Side-chain preferences of an antibody Fv designed against a HicB family antitoxin

The target is a bacterial HicB family antitoxin from a type II toxin-antitoxin system, and the sequence used here may represent a single domain of the protein. The site addressed by the binder combines strands with neighbouring loops and presents both charged and hydrophobic side chains.

Target sequence: MKPDPRDYEIRIWHSAEKGDECFVAQAVEWPGIMAHGETREEAARQIQLALEGALQVAAEQGIKPPAPVLAHTSYTLQRRNCSTKPLRGAR

Starting antibody Fv: VH: QVQLVQSGAEVKKPGASVKVSCKASGYTFTDYDMHWVRQAPGQGLEWMGYIMLAEGISKYNEKFKGKATMTSDTSASTAYMELSSLRSDDTAVYYCARMDIEKLKMDYWGQGTTVTVSS VL: DIVMTQSPSTLSASVGDRVTITCKASQSVLKNLAWYQQKPGKAPKLLISDASTLQSGVPSRFSGSGSGTEFTLTISSLQPDDFATYFCQQLYYLPFTFGQGTKLEIK

Backbone model:
Amino acid sequence: MKPDPRDYEIRIWHSAEKGDECFVAQAVEWPGIMAHGETREEAARQIQLALEGALQVAAEQGIKPPAPVLAHTSYTLQRRNCSTKPLRGAR
Amino acid sequence: QVQLVQSGAEVKKPGASVKVSCKASGYTFTDYDMHWVRQAPGQGLEWMGYIMLAEGISKYNEKFKGKATMTSDTSASTAYMELSSLRSDDTAVYYCARMDIEKLKMDYWGQGTTVTVSS
Amino acid sequence: DIVMTQSPSTLSASVGDRVTITCKASQSVLKNLAWYQQKPGKAPKLLISDASTLQSGVPSRFSGSGSGTEFTLTISSLQPDDFATYFCQQLYYLPFTFGQGTKLEIK
């Protein structure tokens, strides 16, 4: 089964290094896949693109990518459906 | 001055449990993750899993799911690993190691905790 | 899981020798590869991250190279302090597997 890039768990944090402030995104299951942006929204967009590219390269090279953790999570989360209303100030 | 100090050696009987501590000093505890690695006598290193200290979320090598539980006490700058239902093949030295999340390196290690399981 | 295979398993060498230890990954790990030194009764010590980045305080006689599936650790002129066991580790994706180790012994 081919992983969906949207199923990977993402960490995003503010990197406050002097002279190089940005938001960094990292795939938890695939931590060498990282991206950055000036905002959390941009970092999130960039990590999605990075995961798409990494999965394409893995397919081309016959490399097995890691399975997303969310497909196999065992702890209880109260899942919520995506709202039909746009999220205000989504960033 | 980064230092990771682990709890002392433990001798346990089969079926017991053990909780190993790893106290960090010299840095901001939650800026890093804490990883756990075991080394059976005369053997190599085996990655067990880690805890994301900022989030309080643990991830495990599938081999150790159900055996190991990794937790933390942020106020004490201390990470813990509990091993349950101990067997003789759980005899090993257990290390904590700090993970630099962005640079992807385990740069500082605790001194190790020897756990011996014998009847 | 990505299998990391080191060669040789044991290496005998003399002070002053140039020593090369090889680590092979079962699939590409790009440059996400670390090298560690471990002496008996001690924790592993990080020598090299990202295949070739030497850690602060590690002697310059240590170097790392490689990418993809094949990596080397080189000690350009072996010193008495260098007799130890060496491990590679991939940090490309979970679980972060180690090689089986290479024991470097005095000849």

Residues are numbered sequentially along each chain, not by an antibody convention. The prefixes H: and L: mark the binder's heavy and light chains, and target residues have no prefix. All structures and outcomes described here are model predictions, and none comes from an experiment.

The target's strands contribute R11, W13, S15, V24, Q26 and M34 to the site, and its loops contribute E9, V28 to G32, K64 and P66. In the starting design, the heavy chain forms salt bridges with R11 and E9 and covers W13, while the light chain meets W30, P31 and the segment around P66. Each variant carries one mutation and is compared with the parent, the best design up to that point.

The first variant, L:Y93F, removes the hydroxyl from a CDR-L3 tyrosine that rests against W30, P65 and P66 and hydrogen bonds to the K64 backbone. It is about as good a predicted binder as the parent, which is retained. Phenylalanine keeps W30 and P66 but loses P65 and the hydrogen bond. Elsewhere, L:Y92 loses its hydrogen bond to W30 and H:E102 gains one to S15. The hydroxyl appears dispensable, although these changes may offset one another.

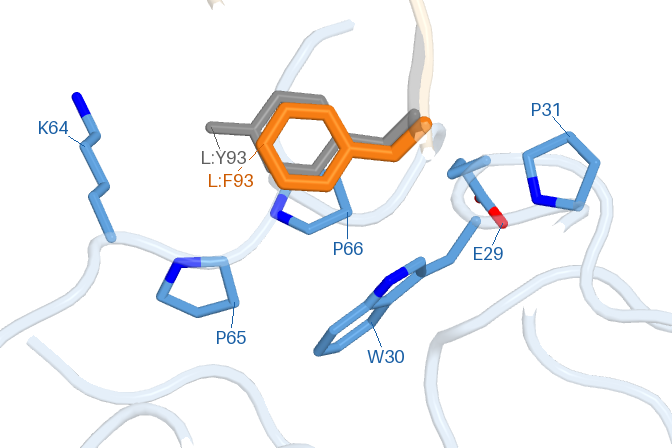
L:Y93F near W30, K64, P65 and P66, with the old side chain in gray, the new one in orange and target residues in blue. Throughout, dashed lines are the polar contacts of just the one model drawn; the text goes by what most predictions agree on, which may be fewer bonds.

In CDR-H3, H:I101R replaces an isoleucine that lies against W13 and makes a backbone hydrogen bond to Q26. The variant is a better predicted binder and becomes the parent. Arginine preserves both interactions and also reaches R11, while H:E102 gains a hydrogen bond to S15. Although the mutation brings like charges together, arginines can stack, and nearby H:D33 and H:E55 may temper the repulsion enough for the added packing to prevail.

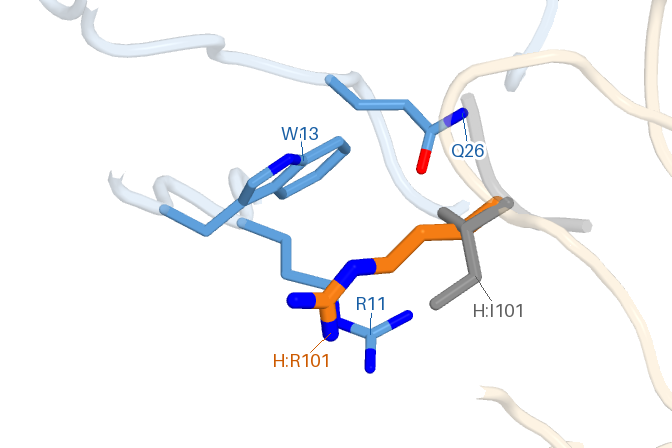
H:I101R with R11, W13 and Q26.

L:Y92M alters a CDR-L3 tyrosine that, in this parent, contacts W30, G32 and I33 and shares a main-chain hydrogen bond with G32. The result is a better predicted binder, and the mutation is carried forward. Methionine keeps the same interactions, while L:Y93 loses touch with P65. The contacts do not explain the gain, though a flexible side chain may fit this loop more comfortably than a rigid ring.

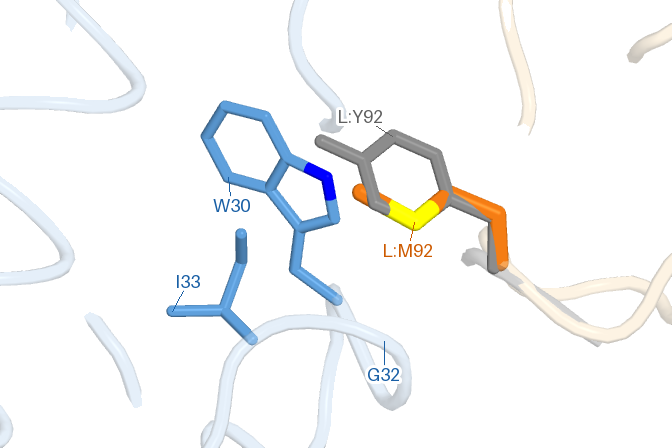
L:Y92M beside W30, G32 and I33.

The CDR-L1 glutamine changed in L:Q27R touches I63 and hydrogen bonds to the K64 backbone. This variant is a far poorer predicted binder and is set aside. Arginine makes the same contacts, so they offer no explanation. Positive charge close to K64 is one possible cause.

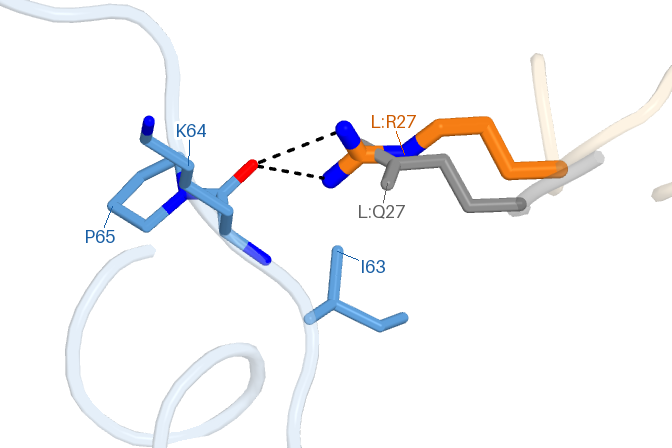
L:Q27R alongside I63, K64 and P65.

H:R101I restores the original isoleucine in place of the arginine lying against R11 and W13. The reversion is a poorer predicted binder, so arginine stays. Isoleucine touches only W13, and H:L104 loses its contact with M34. Both directions of this exchange thus suggest that reaching R11 is worth the proximity of like charges.

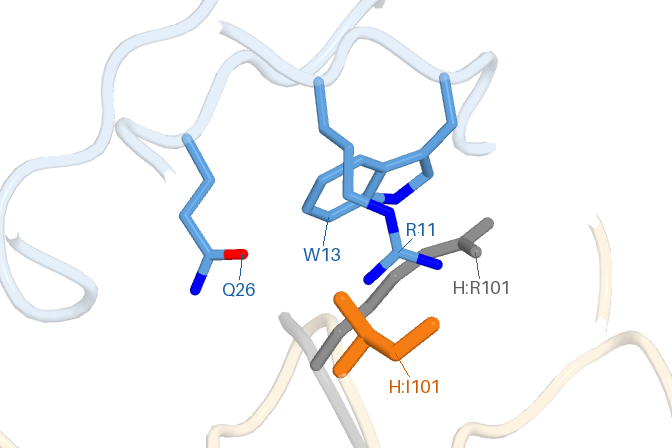
H:R101I with R11, W13 and Q26.

L:M92V replaces the methionine that contacts W30, G32 and I33 and bonds to G32 through its backbone. A poorer predicted binder results, and methionine is kept. Valine only grazes W30, P31 and G32, and the hydrogen bond disappears. New contacts of H:E55 with R11, L:Q27 with K64 and L:S28 with I63 do not compensate. Unlike tyrosine and methionine, the short, β-branched valine probably cannot lie along this loop.

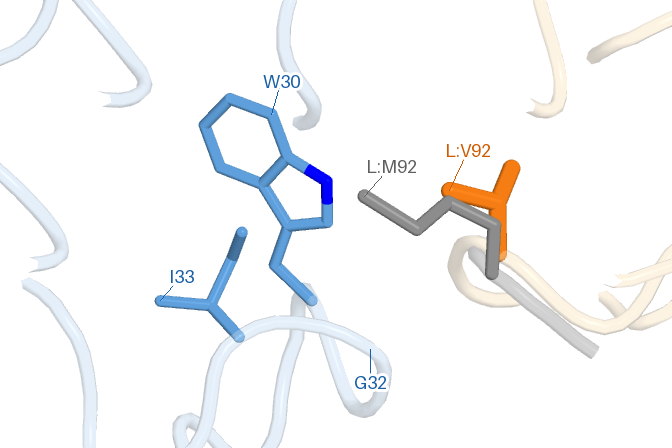
L:M92V beside W30, G32 and I33.

H:L104I moves the branch point of a CDR-H3 leucine that sits against P31 and M34. The variant is a poorer predicted binder, leaving the parent unchanged. Isoleucine retains M34 but loses P31. Because the two residues are isomers of similar hydrophobicity, shape is the likely reason.

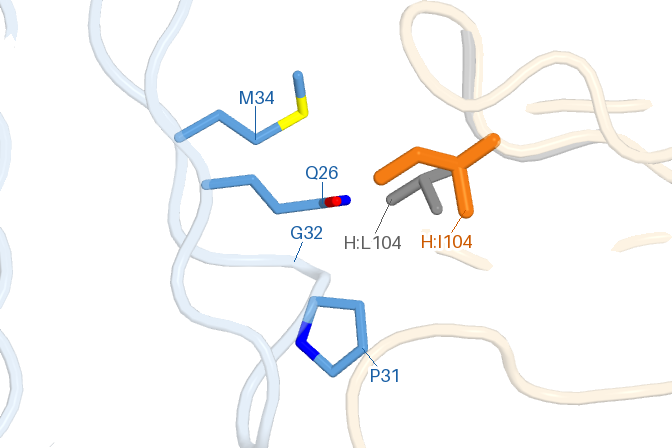
H:L104I among Q26, P31, G32 and M34.

In CDR-H1, H:D33N substitutes a neutral amide for the aspartate that forms a salt bridge with R11. This gives a far poorer predicted binder, which is discarded. The variant cannot be placed reliably on the target, so its contacts are unknown. Since asparagine is nearly the size of aspartate, the loss probably reflects the missing charge.

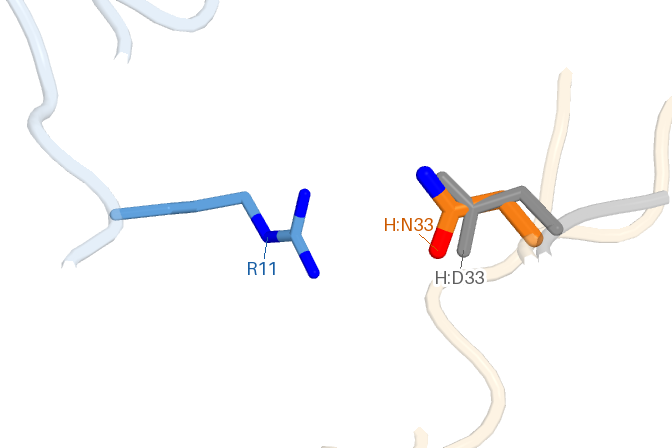
H:D33N with R11.

H:K59S shortens a CDR-H2 lysine that forms a salt bridge with E9 and leans on V28. The variant is a poorer predicted binder and is not adopted. Serine makes no persistent contact with the target, presumably because it has neither the reach nor the charge of lysine.

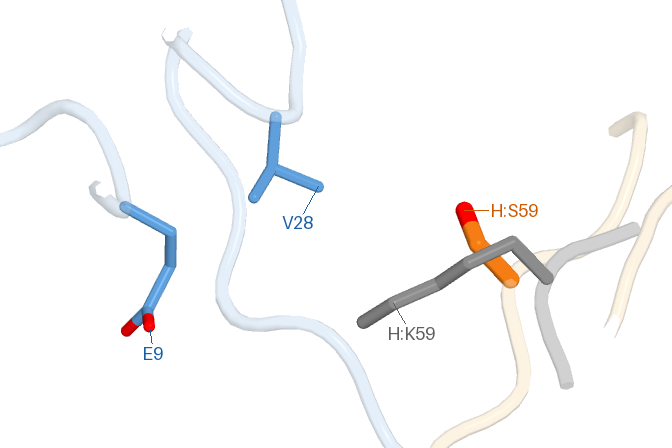
H:K59S with E9 and V28.

L:L94K puts lysine in place of a CDR-L3 leucine that touches P31. It is a far poorer predicted binder, and leucine remains. No dependable model of the complex emerges. A plausible reading is that covering the nonpolar proline ring with a charged side chain carries a large desolvation cost.

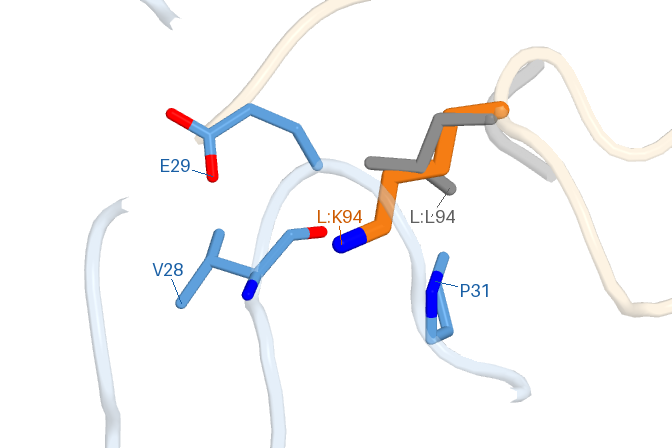
L:L94K laid onto the parent's pose, with V28, E29 and P31.

L:L91V trims another CDR-L3 leucine, one that only brushes P31 and G32. As a predicted binder the variant is comparable to the parent, which stands. Valine makes the same glancing contacts, and L:M92 loses I33. This peripheral position seems to tolerate a smaller hydrophobic residue.

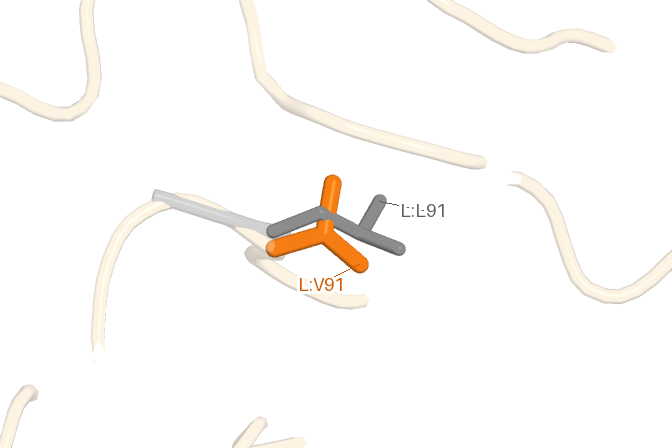
L:L91V, with no target residue close enough to be drawn.

H:K59A returns to the lysine that pairs with E9 and contacts V28. Alanine makes the design a poorer predicted binder and is not kept. It has no lasting target contact, and H:R101 no longer packs against R11. The agreement with serine points to the loss of lysine's interactions as the cause.

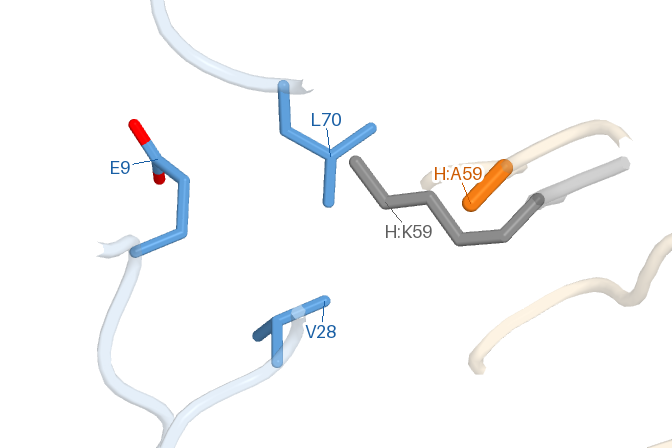
H:K59A with E9, V28 and L70.

H:D33K reverses the charge of the aspartate paired with R11. The outcome is a far poorer predicted binder, and the parent is retained. The binding geometry is too uncertain to describe, but lysine would be expected to replace attraction to R11 with repulsion.

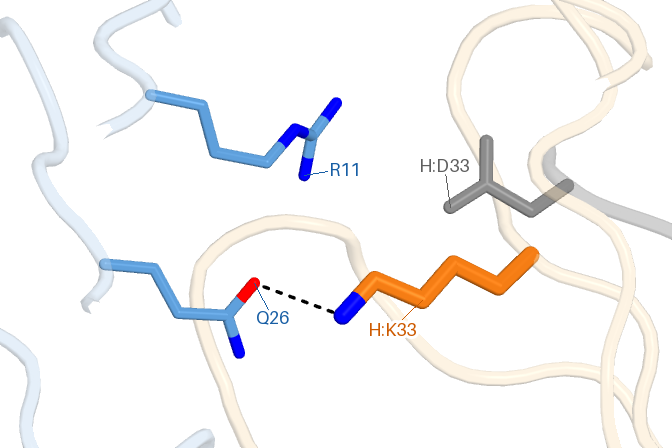
H:D33K with R11 and Q26.

In CDR-H2, H:Y50V replaces a tyrosine in marginal contact with V28. This variant is a poorer predicted binder and is dropped. Valine has no consistent contact with the target. So small a change in contacts hardly explains the result, and the ring may instead support neighbouring binder residues.

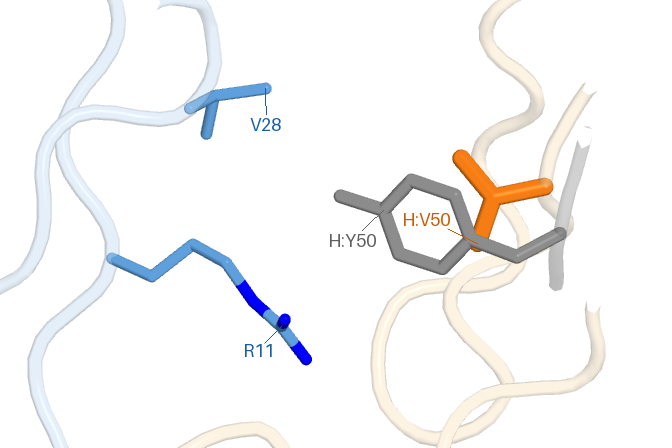
H:Y50V near R11 and V28.

L:Y93E introduces an acid in place of the tyrosine that now rests on W30 and P66. The variant is a better predicted binder and becomes the parent. Glutamate touches only P66, so added packing does not account for the gain. Given that phenylalanine made little difference here, the benefit may come from negative charge near K64, although no salt bridge is modelled.

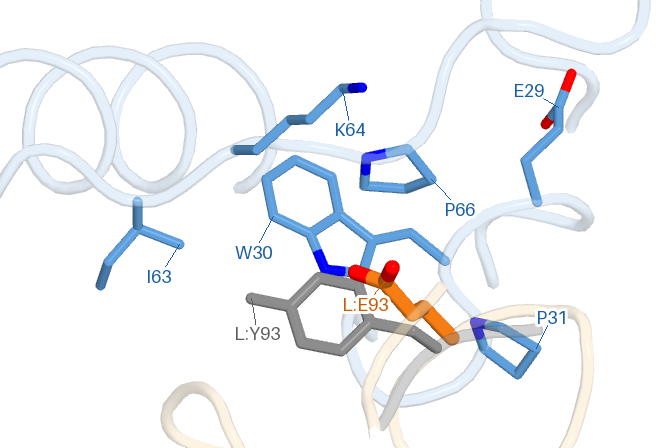
L:Y93E near W30, I63, K64 and P66.

H:D33G removes the side chain of the aspartate that pairs with R11. Glycine yields a far poorer predicted binder and is not carried forward. No reliable arrangement of the complex is obtained. Asparagine, lysine and glycine differ widely but all lack the carboxylate, which is therefore the likely requirement.

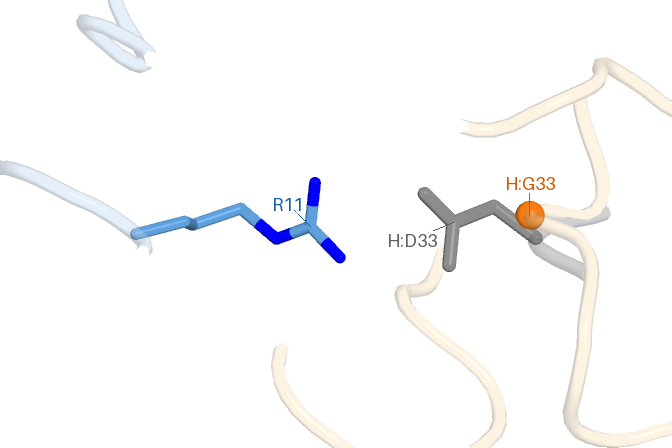
H:D33G with R11.

H:M52Q exchanges a CDR-H2 methionine lying against R11 and V28 for a polar residue of similar length. Neither a better nor a poorer predicted binder to any clear degree, it leaves the parent in place. Glutamine keeps R11 and loses V28, suggesting that this particular contact with V28 contributes little.

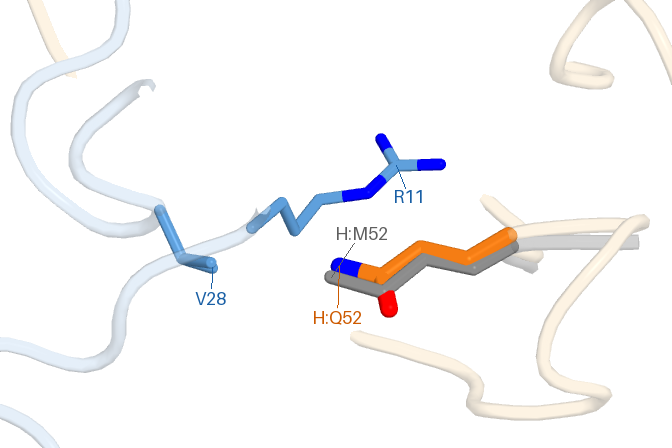
H:M52Q with R11 and V28.

The best design overall carries H:I101R, L:Y92M and L:Y93E. It is a far better predicted binder than the starting Fv, and its interface is modelled with confidence.

Final sequence: VH: QVQLVQSGAEVKKPGASVKVSCKASGYTFTDYDMHWVRQAPGQGLEWMGYIMLAEGISKYNEKFKGKATMTSDTSASTAYMELSSLRSDDTAVYYCARMDREKLKMDYWGQGTTVTVSS VL: DIVMTQSPSTLSASVGDRVTITCKASQSVLKNLAWYQQKPGKAPKLLISDASTLQSGVPSRFSGSGSGTEFTLTISSLQPDDFATYFCQQLMELPFTFGQGTKLEIK

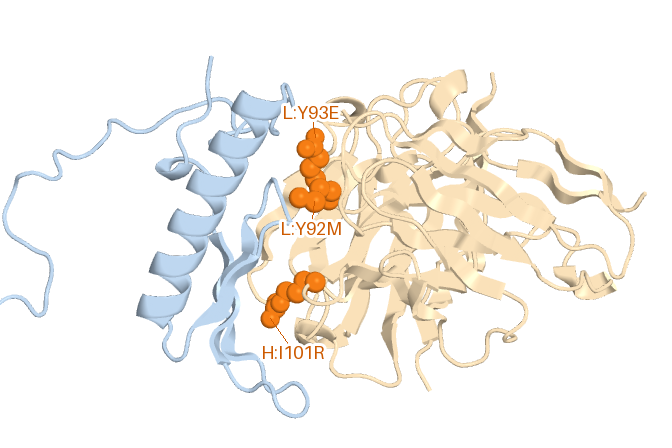
The whole final complex, with the target in pale blue, the binder in pale orange and the side chains that differ from the start as orange spheres.

Against this target, the predictions favor a heavy chain that complements the charges of R11 and E9. Aspartate at H:33 is the clearest requirement, pairing with R11 alongside the untested H:E55, and lysine at H:59 supplies the length and charge to reach E9. Arginine is preferred to isoleucine at H:101, where it lies against W13 and makes a backbone hydrogen bond to Q26. Its neighbour H:E102 both contacts W13 and hydrogen bonds to it in the final model.

Around W30 and P31, the predictions favor nonpolar side chains of suitable shape: leucine at H:104, methionine at L:92 and leucine over lysine at L:94, with the untested L:F96 also covering P31. Glutamate is the preferred residue of those tried at L:93, beside P66, while H:52 tolerates glutamine and L:91 tolerates valine. The changes to avoid, on these predictions, are removing the charge at H:33, truncating H:K59, introducing positive charge at L:27 or L:94, and substituting β-branched residues at H:50, H:104 or L:92.